Q: The target is a thioesterase family protein from an uncultured Selenomonas species.

Target sequence: MVETKIAVGMKREAVSKVTEENTAIAMKSGSLPVFATPSMTALMEQAAAELVDDLVPEDWTSVGISLNIRHKAATALGRDVRGEAEVKSFDGRQLTFAVKAFDDAGEIGEGIHERVLVNREKFMGKVAAK

Starting minibinder: RLIGVEDIKSKEDFEKFMKQIARIAGLNEKQYEELRKKFPKRESVESYYNAYKAEYALVGKEITTEEFIKDFAEEVKEALQ

Folding the sequences together gives this model.
């Protein structure tokens, strides 16, 4: 029953650039110097995570529980990229997002992402006790 | 003794479940009314239960009925104080 400002239809962006640190080579997720699929995925998740953190009390946050994405187009080193997350459902504890990623030529990825709200201290206590 | 979400088969079972949460959280009658506005039906609690299951799964645990009831009652108590 945590009080939040989260509403269906809310969106947030995260911006980045394809660098030598986030290519498939650098991420060990491929052999080409293109924007890595896991890097695109992380950018989408960053947008969702930051959306939640702006809208919940400071002692709360969210953790990701699923990502199901499609990488639709390659992006070369040095190009700008951005991720987008839109709240599709929220039941008071669990969120579903539509996630997208773009470069200057258009949409490069899309998917569905799920997160749960957690109390920071209580959740980290469970992690430590594992 | 404890009524879990899987034990809710009727509106009467749901009322017993919610009164169990209220008793453990130490709610007065006004606080119970506020609780029931937020959780008017089984599906509302079922969503919360599924989120708690997902949270526990991230630390390698399957949440028990006792753990859910304790954690949910604590969250309710903190929210309605």
């Amino acid at each position: 029953m945590v009080e939040t400002k989260i509403a269906v239809g809310m969106k947030r962006e995260a911006v980045s650039k394809v660098t030598e640190e986030n290519t498939a080579i650098a991420m060990k997720s491929g052999s080409l110097p293109v924007f890595a699929t896991p890097s695109m995925t992380a950018l989408m998740e960053q947008a969702a995570a930051e959306l939640v953190d702006d809208l919940v009390p400071e002692d709360w946050t969210s953790v990701g529980i699923s990502l199901n994405i499609r990488h639709k187009a390659a992006t070369a080193l040095g190009r700008d990229v951005r991720g987008e997350a839109e709240v599709k459902s929220f039941d008071g504890r669990q969120l579903t997002f539509a996630v997208k990623a773009f470069d200057d030529a258009g949409e490069i990825g899309e998917g569905i992402h799920e997160r749960v709200l957690v109390n920071r201290e209580k959740f980290m206590g469970k992690v430590a006790a594992k | 003794r404890l009524i879990g979400v899987e034990d809710i088969k009727s509106k009467e079972d749901f009322e017993k479940f919610m009164k169990q949460i209220a008793r453990i959280a130490g709610l007065n009658e006004k606080q119970y009314e506020e609780l029931r506005k937020k959780f008017p039906k089984r599906e509302s609690v079922e969503s919360y239960y599924n989120a708690y299951k997902a949270e526990y799964a991230l630390v390698g645990k399957e949440i028990t009925t006792e753990e859910f009831i304790k954690d949910f009652a604590e969250e309710v108590k903190e929210a309605l104080q």

A: All structures here are computed, and every verdict on binding is a prediction from a modelled interface, not a measurement.

Q: Would the binder edits A54→Q, Y56→Q, V59→A and E75→K tighten or loosen the grip on the target?

A: Loosen it greatly, by prediction, leaving no reliable pose. Originally A54, Y56 and V59 lie against target I65, K126 and V127, while E75 forms a salt bridge with target R93. Lysine there could repel the arginine, though any of the edits may contribute.

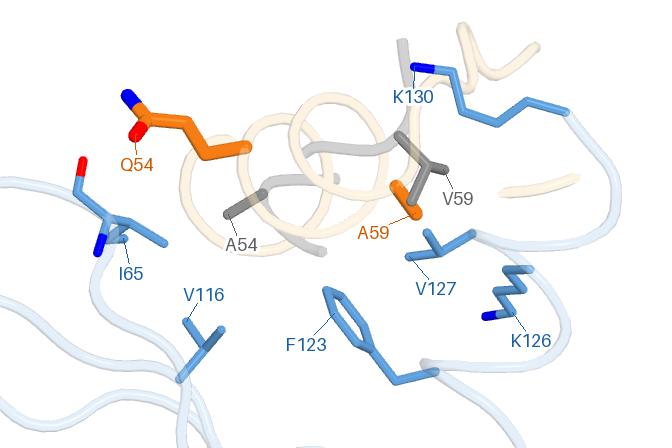
V59→A and A54→Q near target I65, K126 and V127, with old side chains gray, new ones orange and target residues blue. The close-ups each come from a single predicted structure, whose polar contacts are dashed; some don't hold up in repeat predictions, and the text doesn't count them.

Q: Are E55→D and L58→H, both in helix 3, deleterious to binding?

A: Yes, severely; the model cannot place this mutant with confidence. E55 pairs with target R93 and K126, which the shorter aspartate may struggle to reach. L58 rests on target V63, I65 and F123, a greasy patch that probably suits histidine less.

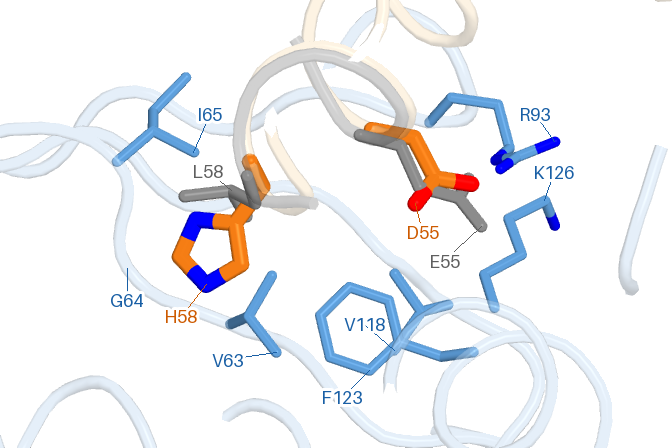
L58→H and E55→D with target V63, I65, R93, F123 and K126.

Q: How do L35→A, V59→M and L80→I alter the way the binder recognises the target?

A: Predicted recognition worsens sharply. M59 trades target V127 for F123, while positions 35 and 80 both lose touch with target M1. Binder D71 gains a salt bridge to target K126, but binder Y48 loses its hydrogen bond to target G92.

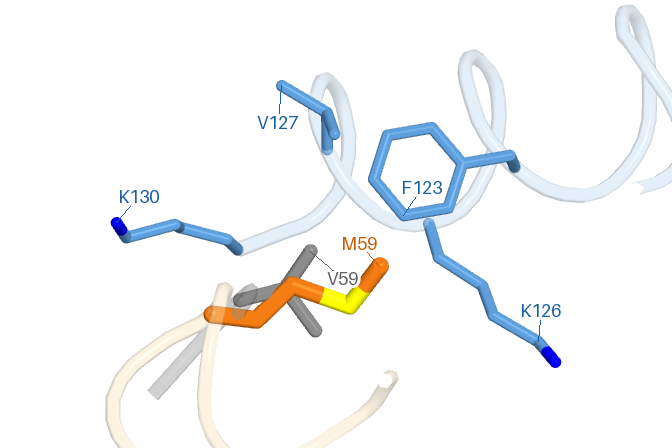
V59→M beside target F123, K126 and V127.

Q: Are D71→W, E74→Y, E75→W and A79→W likely to make the binder stickier?

A: No, likely far less sticky, with no dependable pose. These helix 4 edits remove the salt bridges from E74 to target K122 and from E75 to target R93. Tryptophan at 79 may also crowd target M1.

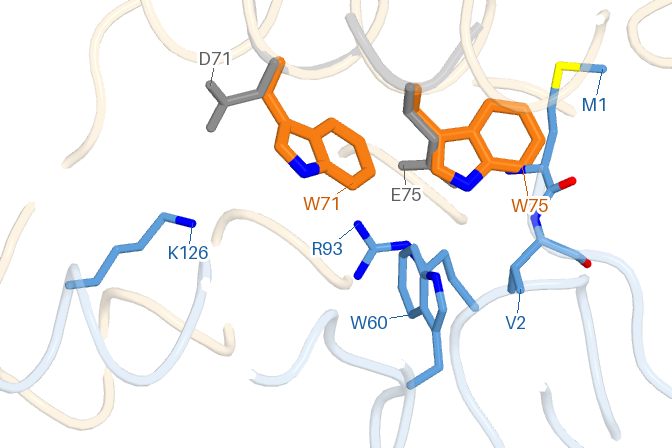
E75→W and D71→W, laid onto the earlier design's pose, near target M1, W60, R93 and K126.

Q: Would Y56→K, L58→P, E75→Q and E78→D tighten or loosen the grip?

A: Loosen it greatly in the model, which finds no convincing placement. Proline may distort helix 3 where L58 meets the hydrophobic patch, and K56 brings like charge toward target K126. Q75 cannot form a salt bridge, and D78 shortens the reach to target K122.

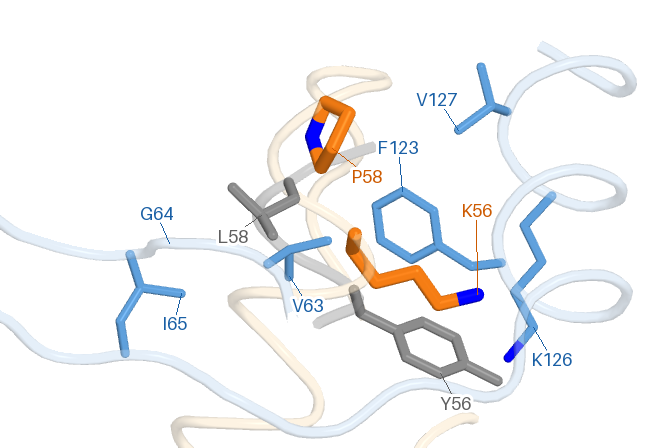
L58→P and Y56→K near target V63, I65, F123 and K126.

Q: Are A51→G and G60→A deleterious?

A: No, they are predicted to be neutral. A51 sits against target R93, whereas glycine only grazes it, and loop position 60 skims target K130 either way. Binder Y52 loses its hydrogen bond to R93, and Y48 swaps its bond from target G92 to V2. The starting design remains the best so far.

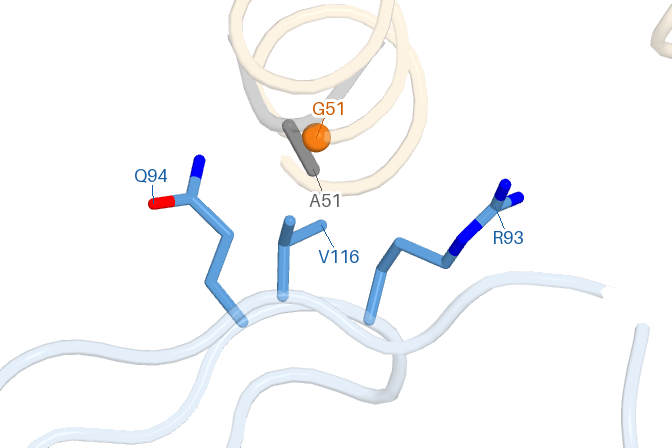
A51→G facing target R93, Q94 and V116.

Q: How do L35→A, A51→G and V59→M alter recognition?

A: It is about unchanged in the model. M59 adds target F123 while keeping K126 and V127, and binder S47 and N50 gain hydrogen bonds to target D91 and Q94. L35→A and V59→M fared far worse alongside L80→I, suggesting that L80 matters, that G51 compensates, or both.

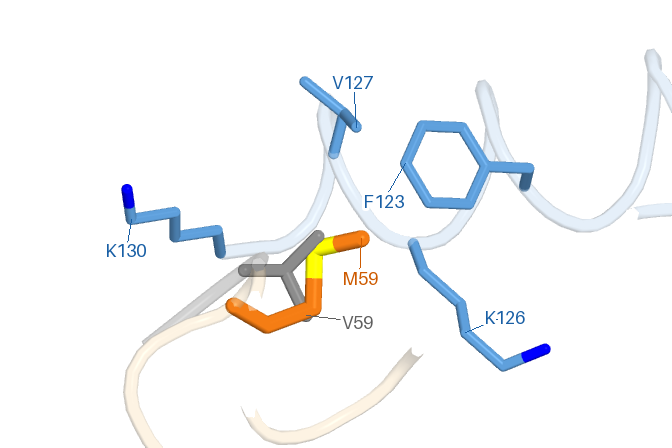
V59→M with target F123, K126 and V127.

Q: Are A51→Q and D71→M likely to make it stickier?

A: No, likely much less sticky, and the pose becomes uncertain. D71 only brushes target K126, while A51 lies directly against target R93, so I suspect glutamine lacks room.

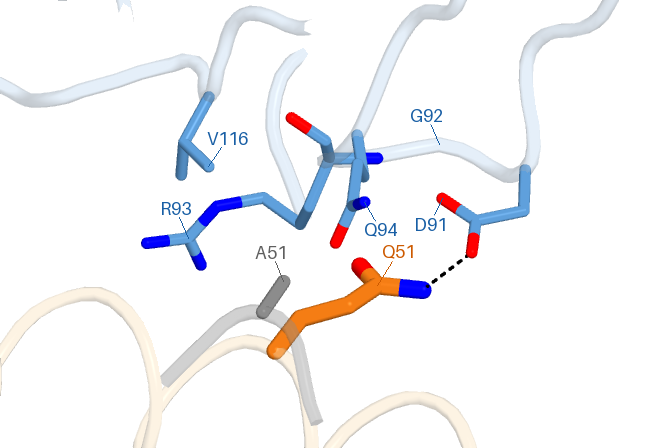
A51→Q among target G92, R93, Q94 and V116.

Q: Would A54→V, Y56→Q and E78→A tighten or loosen the grip?

A: The prediction is a much looser grip, with no trustworthy pose. Valine adds branching against target I65, glutamine removes the ring lying along target K126, and alanine gives up the salt bridge to target K122.

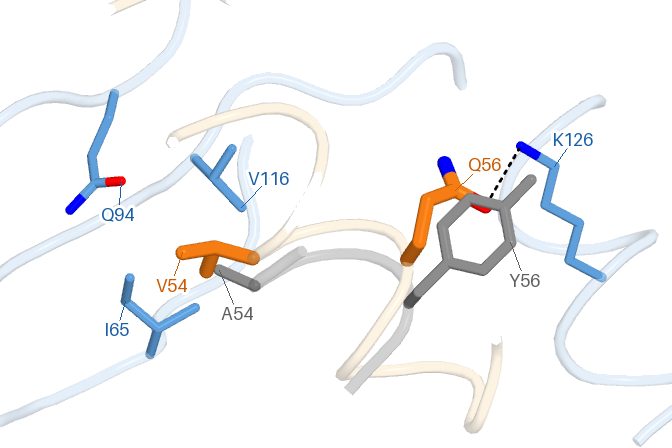
A54→V and Y56→Q near target I65, V116 and K126.

Q: Are S47→G, A51→L, Y52→V and E75→M deleterious?

A: Yes, strongly; no credible complex is predicted. S47 touches target D91, and the other three surround target R93. The mutant removes that arginine's hydrogen-bond partner Y52 and a charge partner, E75, while again enlarging position 51.

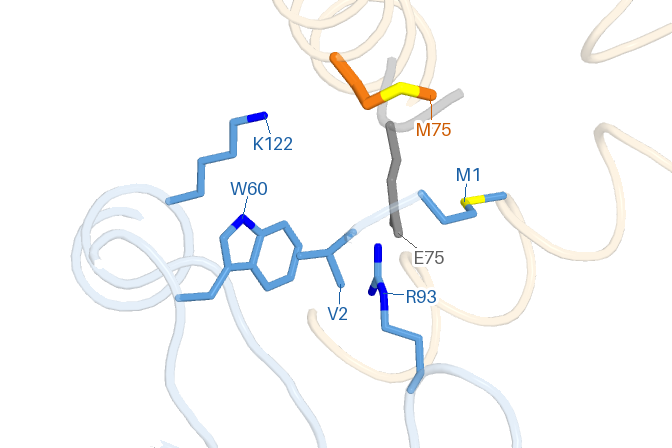
E75→M near target M1, W60 and R93.

Q: How do L35→K, Y48→I and L58→F alter recognition?

A: It worsens greatly in the model, with no settled pose. K35 puts charge near the oily side chain of target M1, and I48 cannot make tyrosine's hydrogen bonds to the backbone of target M1 and G92. F58 remains hydrophobic but may fit the patch poorly. The blame cannot be divided.

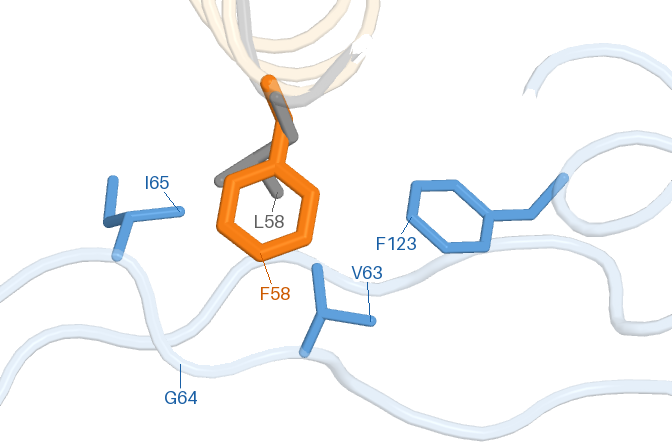
L58→F beside target V63, I65 and F123.

Q: Are K38→H and N50→Q likely to make it stickier?

A: No, likely unchanged. Histidine leans on target M1 as lysine does, and position 50 still just skirts target Q94.

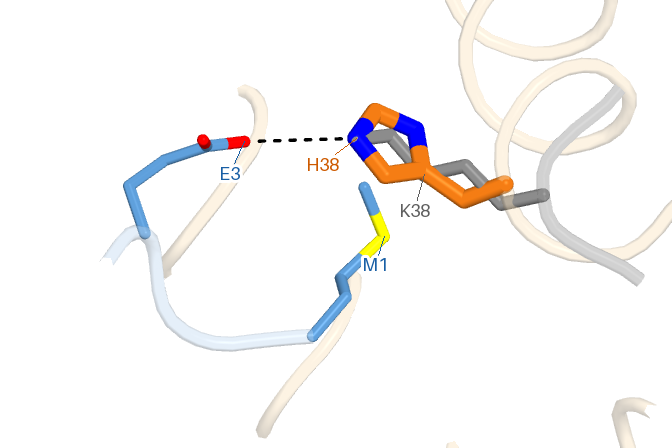
K38→H near target M1 and E3.

Q: Would S47→I, D71→P and L80→H tighten or loosen the grip?

A: Loosen it, by prediction. I47 keeps contact with target D91, but H80 leaves target M1, and proline may disturb helix 4. Binder Y48 and Y52 also lose their hydrogen bonds to target G92 and R93.

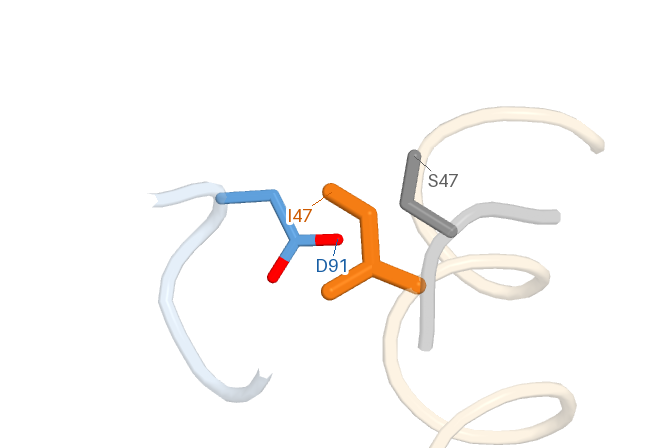
S47→I beside target D91.

Q: Are L35→F, N50→L and E78→A deleterious?

A: No, they are computed to be neutral. F35 and L50 only graze target M1 and Q94, like the residues they replace. A78 loses the salt bridge to target K122, which therefore looks dispensable.

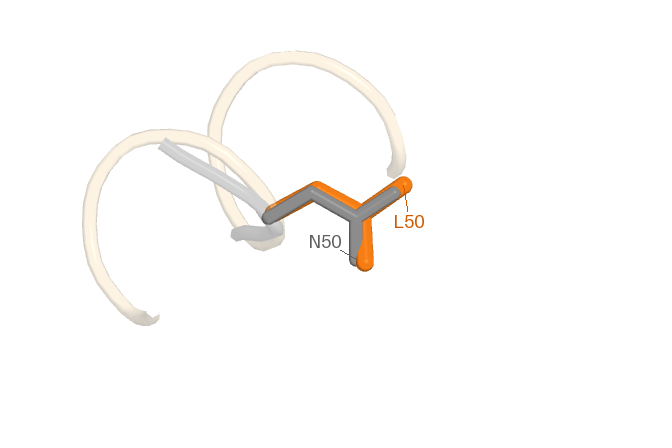
N50→L, with no target residue close enough to be drawn.

Q: How do Y48→M, N50→S, G60→D and L80→W alter recognition?

A: Predicted recognition worsens greatly, although D60 gains a salt bridge to target K130 and S50 still skims target Q94. M48 touches target M1 and R93 without tyrosine's hydrogen bonds, and W80 loses M1. Every replacement of L80 so far gives up that contact.

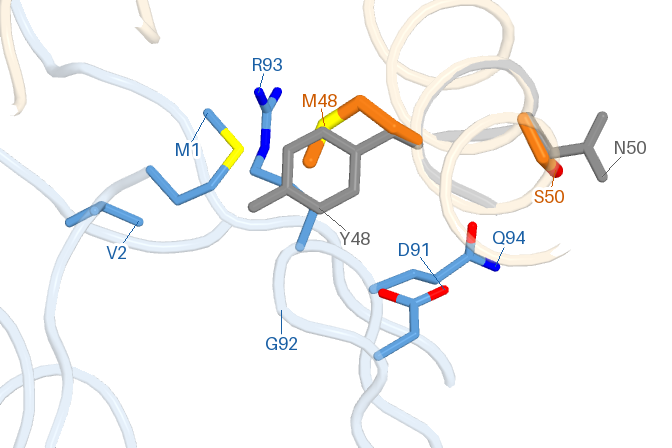
Y48→M and N50→S near target M1, G92, R93 and Q94.

Q: Are L35→F, F39→V and A51→G likely to make it stickier?

A: Yes, likely stickier, and this becomes the best design so far. F35 now presses on target M1, which V39 also touches; perhaps the smaller valine makes room for the ring. G51 eases off target R93, and binder N50 gains a backbone hydrogen bond to target Q94, though the tyrosine bonds to target G92 and R93 go. L35→F and A51→G each appeared in neutral mutants, so the combination may matter.

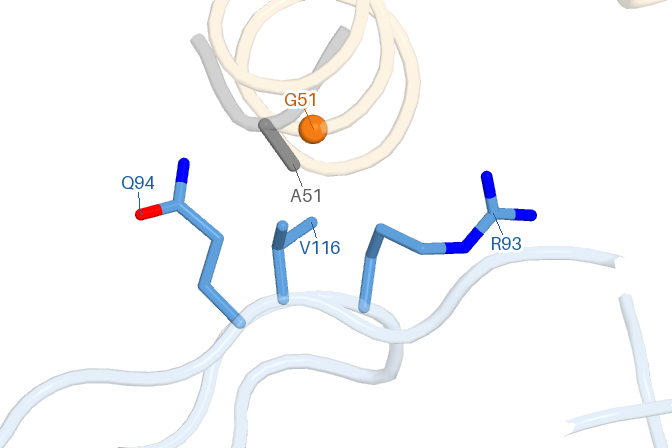
A51→G alongside target R93, Q94 and V116.

Q: On that design, would S47→T, Y48→W, N50→H and E55→K tighten or loosen the grip?

A: Loosen it greatly; the predicted pose is no longer reliable. E55 lies on target V118 and F123 and pairs with K126, so reversing its charge is a plausible cause. Tryptophan may also crowd target M1 and R93.

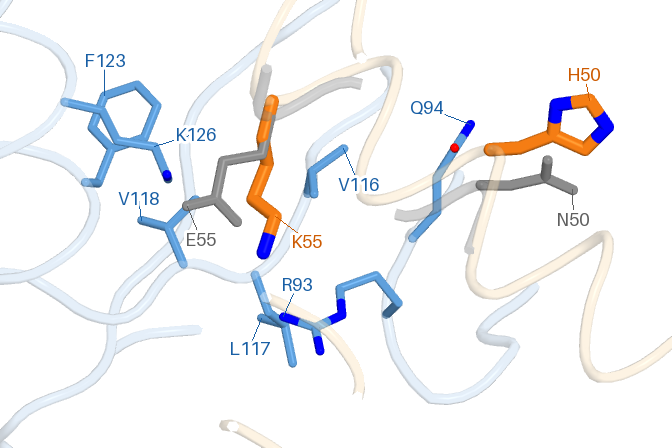
E55→K and N50→H near target Q94, V118, F123 and K126.

Q: Are S47→A and V59→M deleterious to the best design so far?

A: No, they are predicted to be advantageous, and both are kept. A47 still touches target D91. The longer, flexible M59 reaches target F123 as well as K126 and V127, although binder L58 loses target V63. That extra hydrophobic contact may help, but V59→M brought no gain in its earlier combinations.

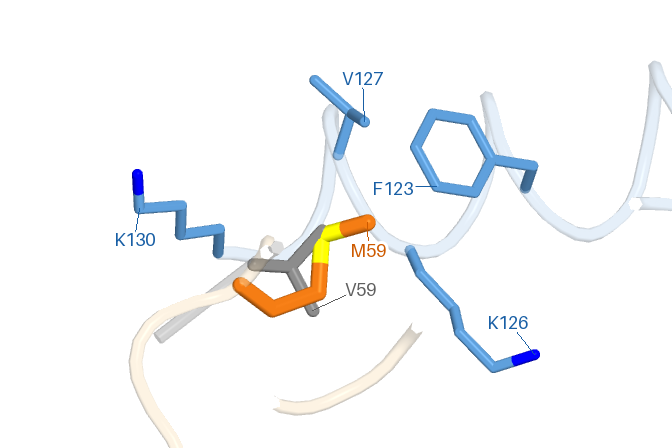
V59→M next to target F123, K126 and V127.

Q: How do K11→E, I24→V, S44→I and Y48→I alter recognition from there?

A: Predicted recognition improves, and all four are kept. Positions 11, 24 and 44 make no lasting target contact, and I48 keeps target M1 while losing R93, so the contacts do not explain the gain. Y48→I also appeared in a much worse mutant, so its effect may depend on the surrounding residues.

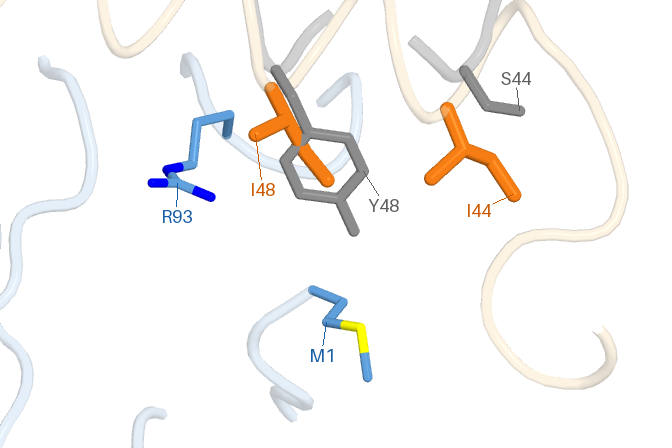
Y48→I and S44→I near target M1 and R93.

Q: Which design is best overall?

A: That last mutant, predicted to bind far better than the start, with a confidently modelled interface. It carries K11→E, I24→V, L35→F, F39→V, S44→I, S47→A, Y48→I, A51→G and V59→M.

Final sequence: RLIGVEDIKSEEDFEKFMKQIARVAGLNEKQYEEFRKKVPKREIVEAIYNGYKAEYALMGKEITTEEFIKDFAEEVKEALQ

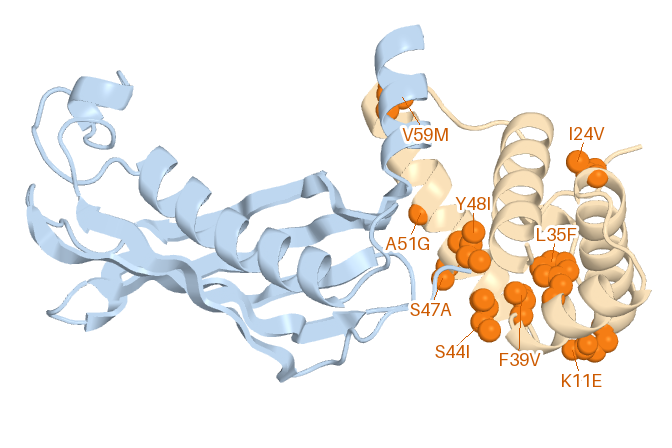
The whole final complex, with the target pale blue, the binder pale orange and side chains that differ from the start as orange spheres.

Q: What does this target want from a binder?

A: The predictions favor a hydrophobic cradle for target M1, made from binder F35, V39, I48, V76, A79 and L80. They also favor leucine at 58 against target I65 and F123, with methionine at 59 spanning F123, K126 and V127.

The target's positive residues appear to want acids and aromatic rings: binder E75 and Y52 at R93, and binder E55, D71 and Y56 at K126. Binder position 51 seems to need a tiny side chain, while 50 and 78 are more forgiving.

The predictions argue against bulk at 51, proline in the helices, and replacing E55, Y56, L58, E75 or L80. Those edits all came in groups, so each warning is an inference.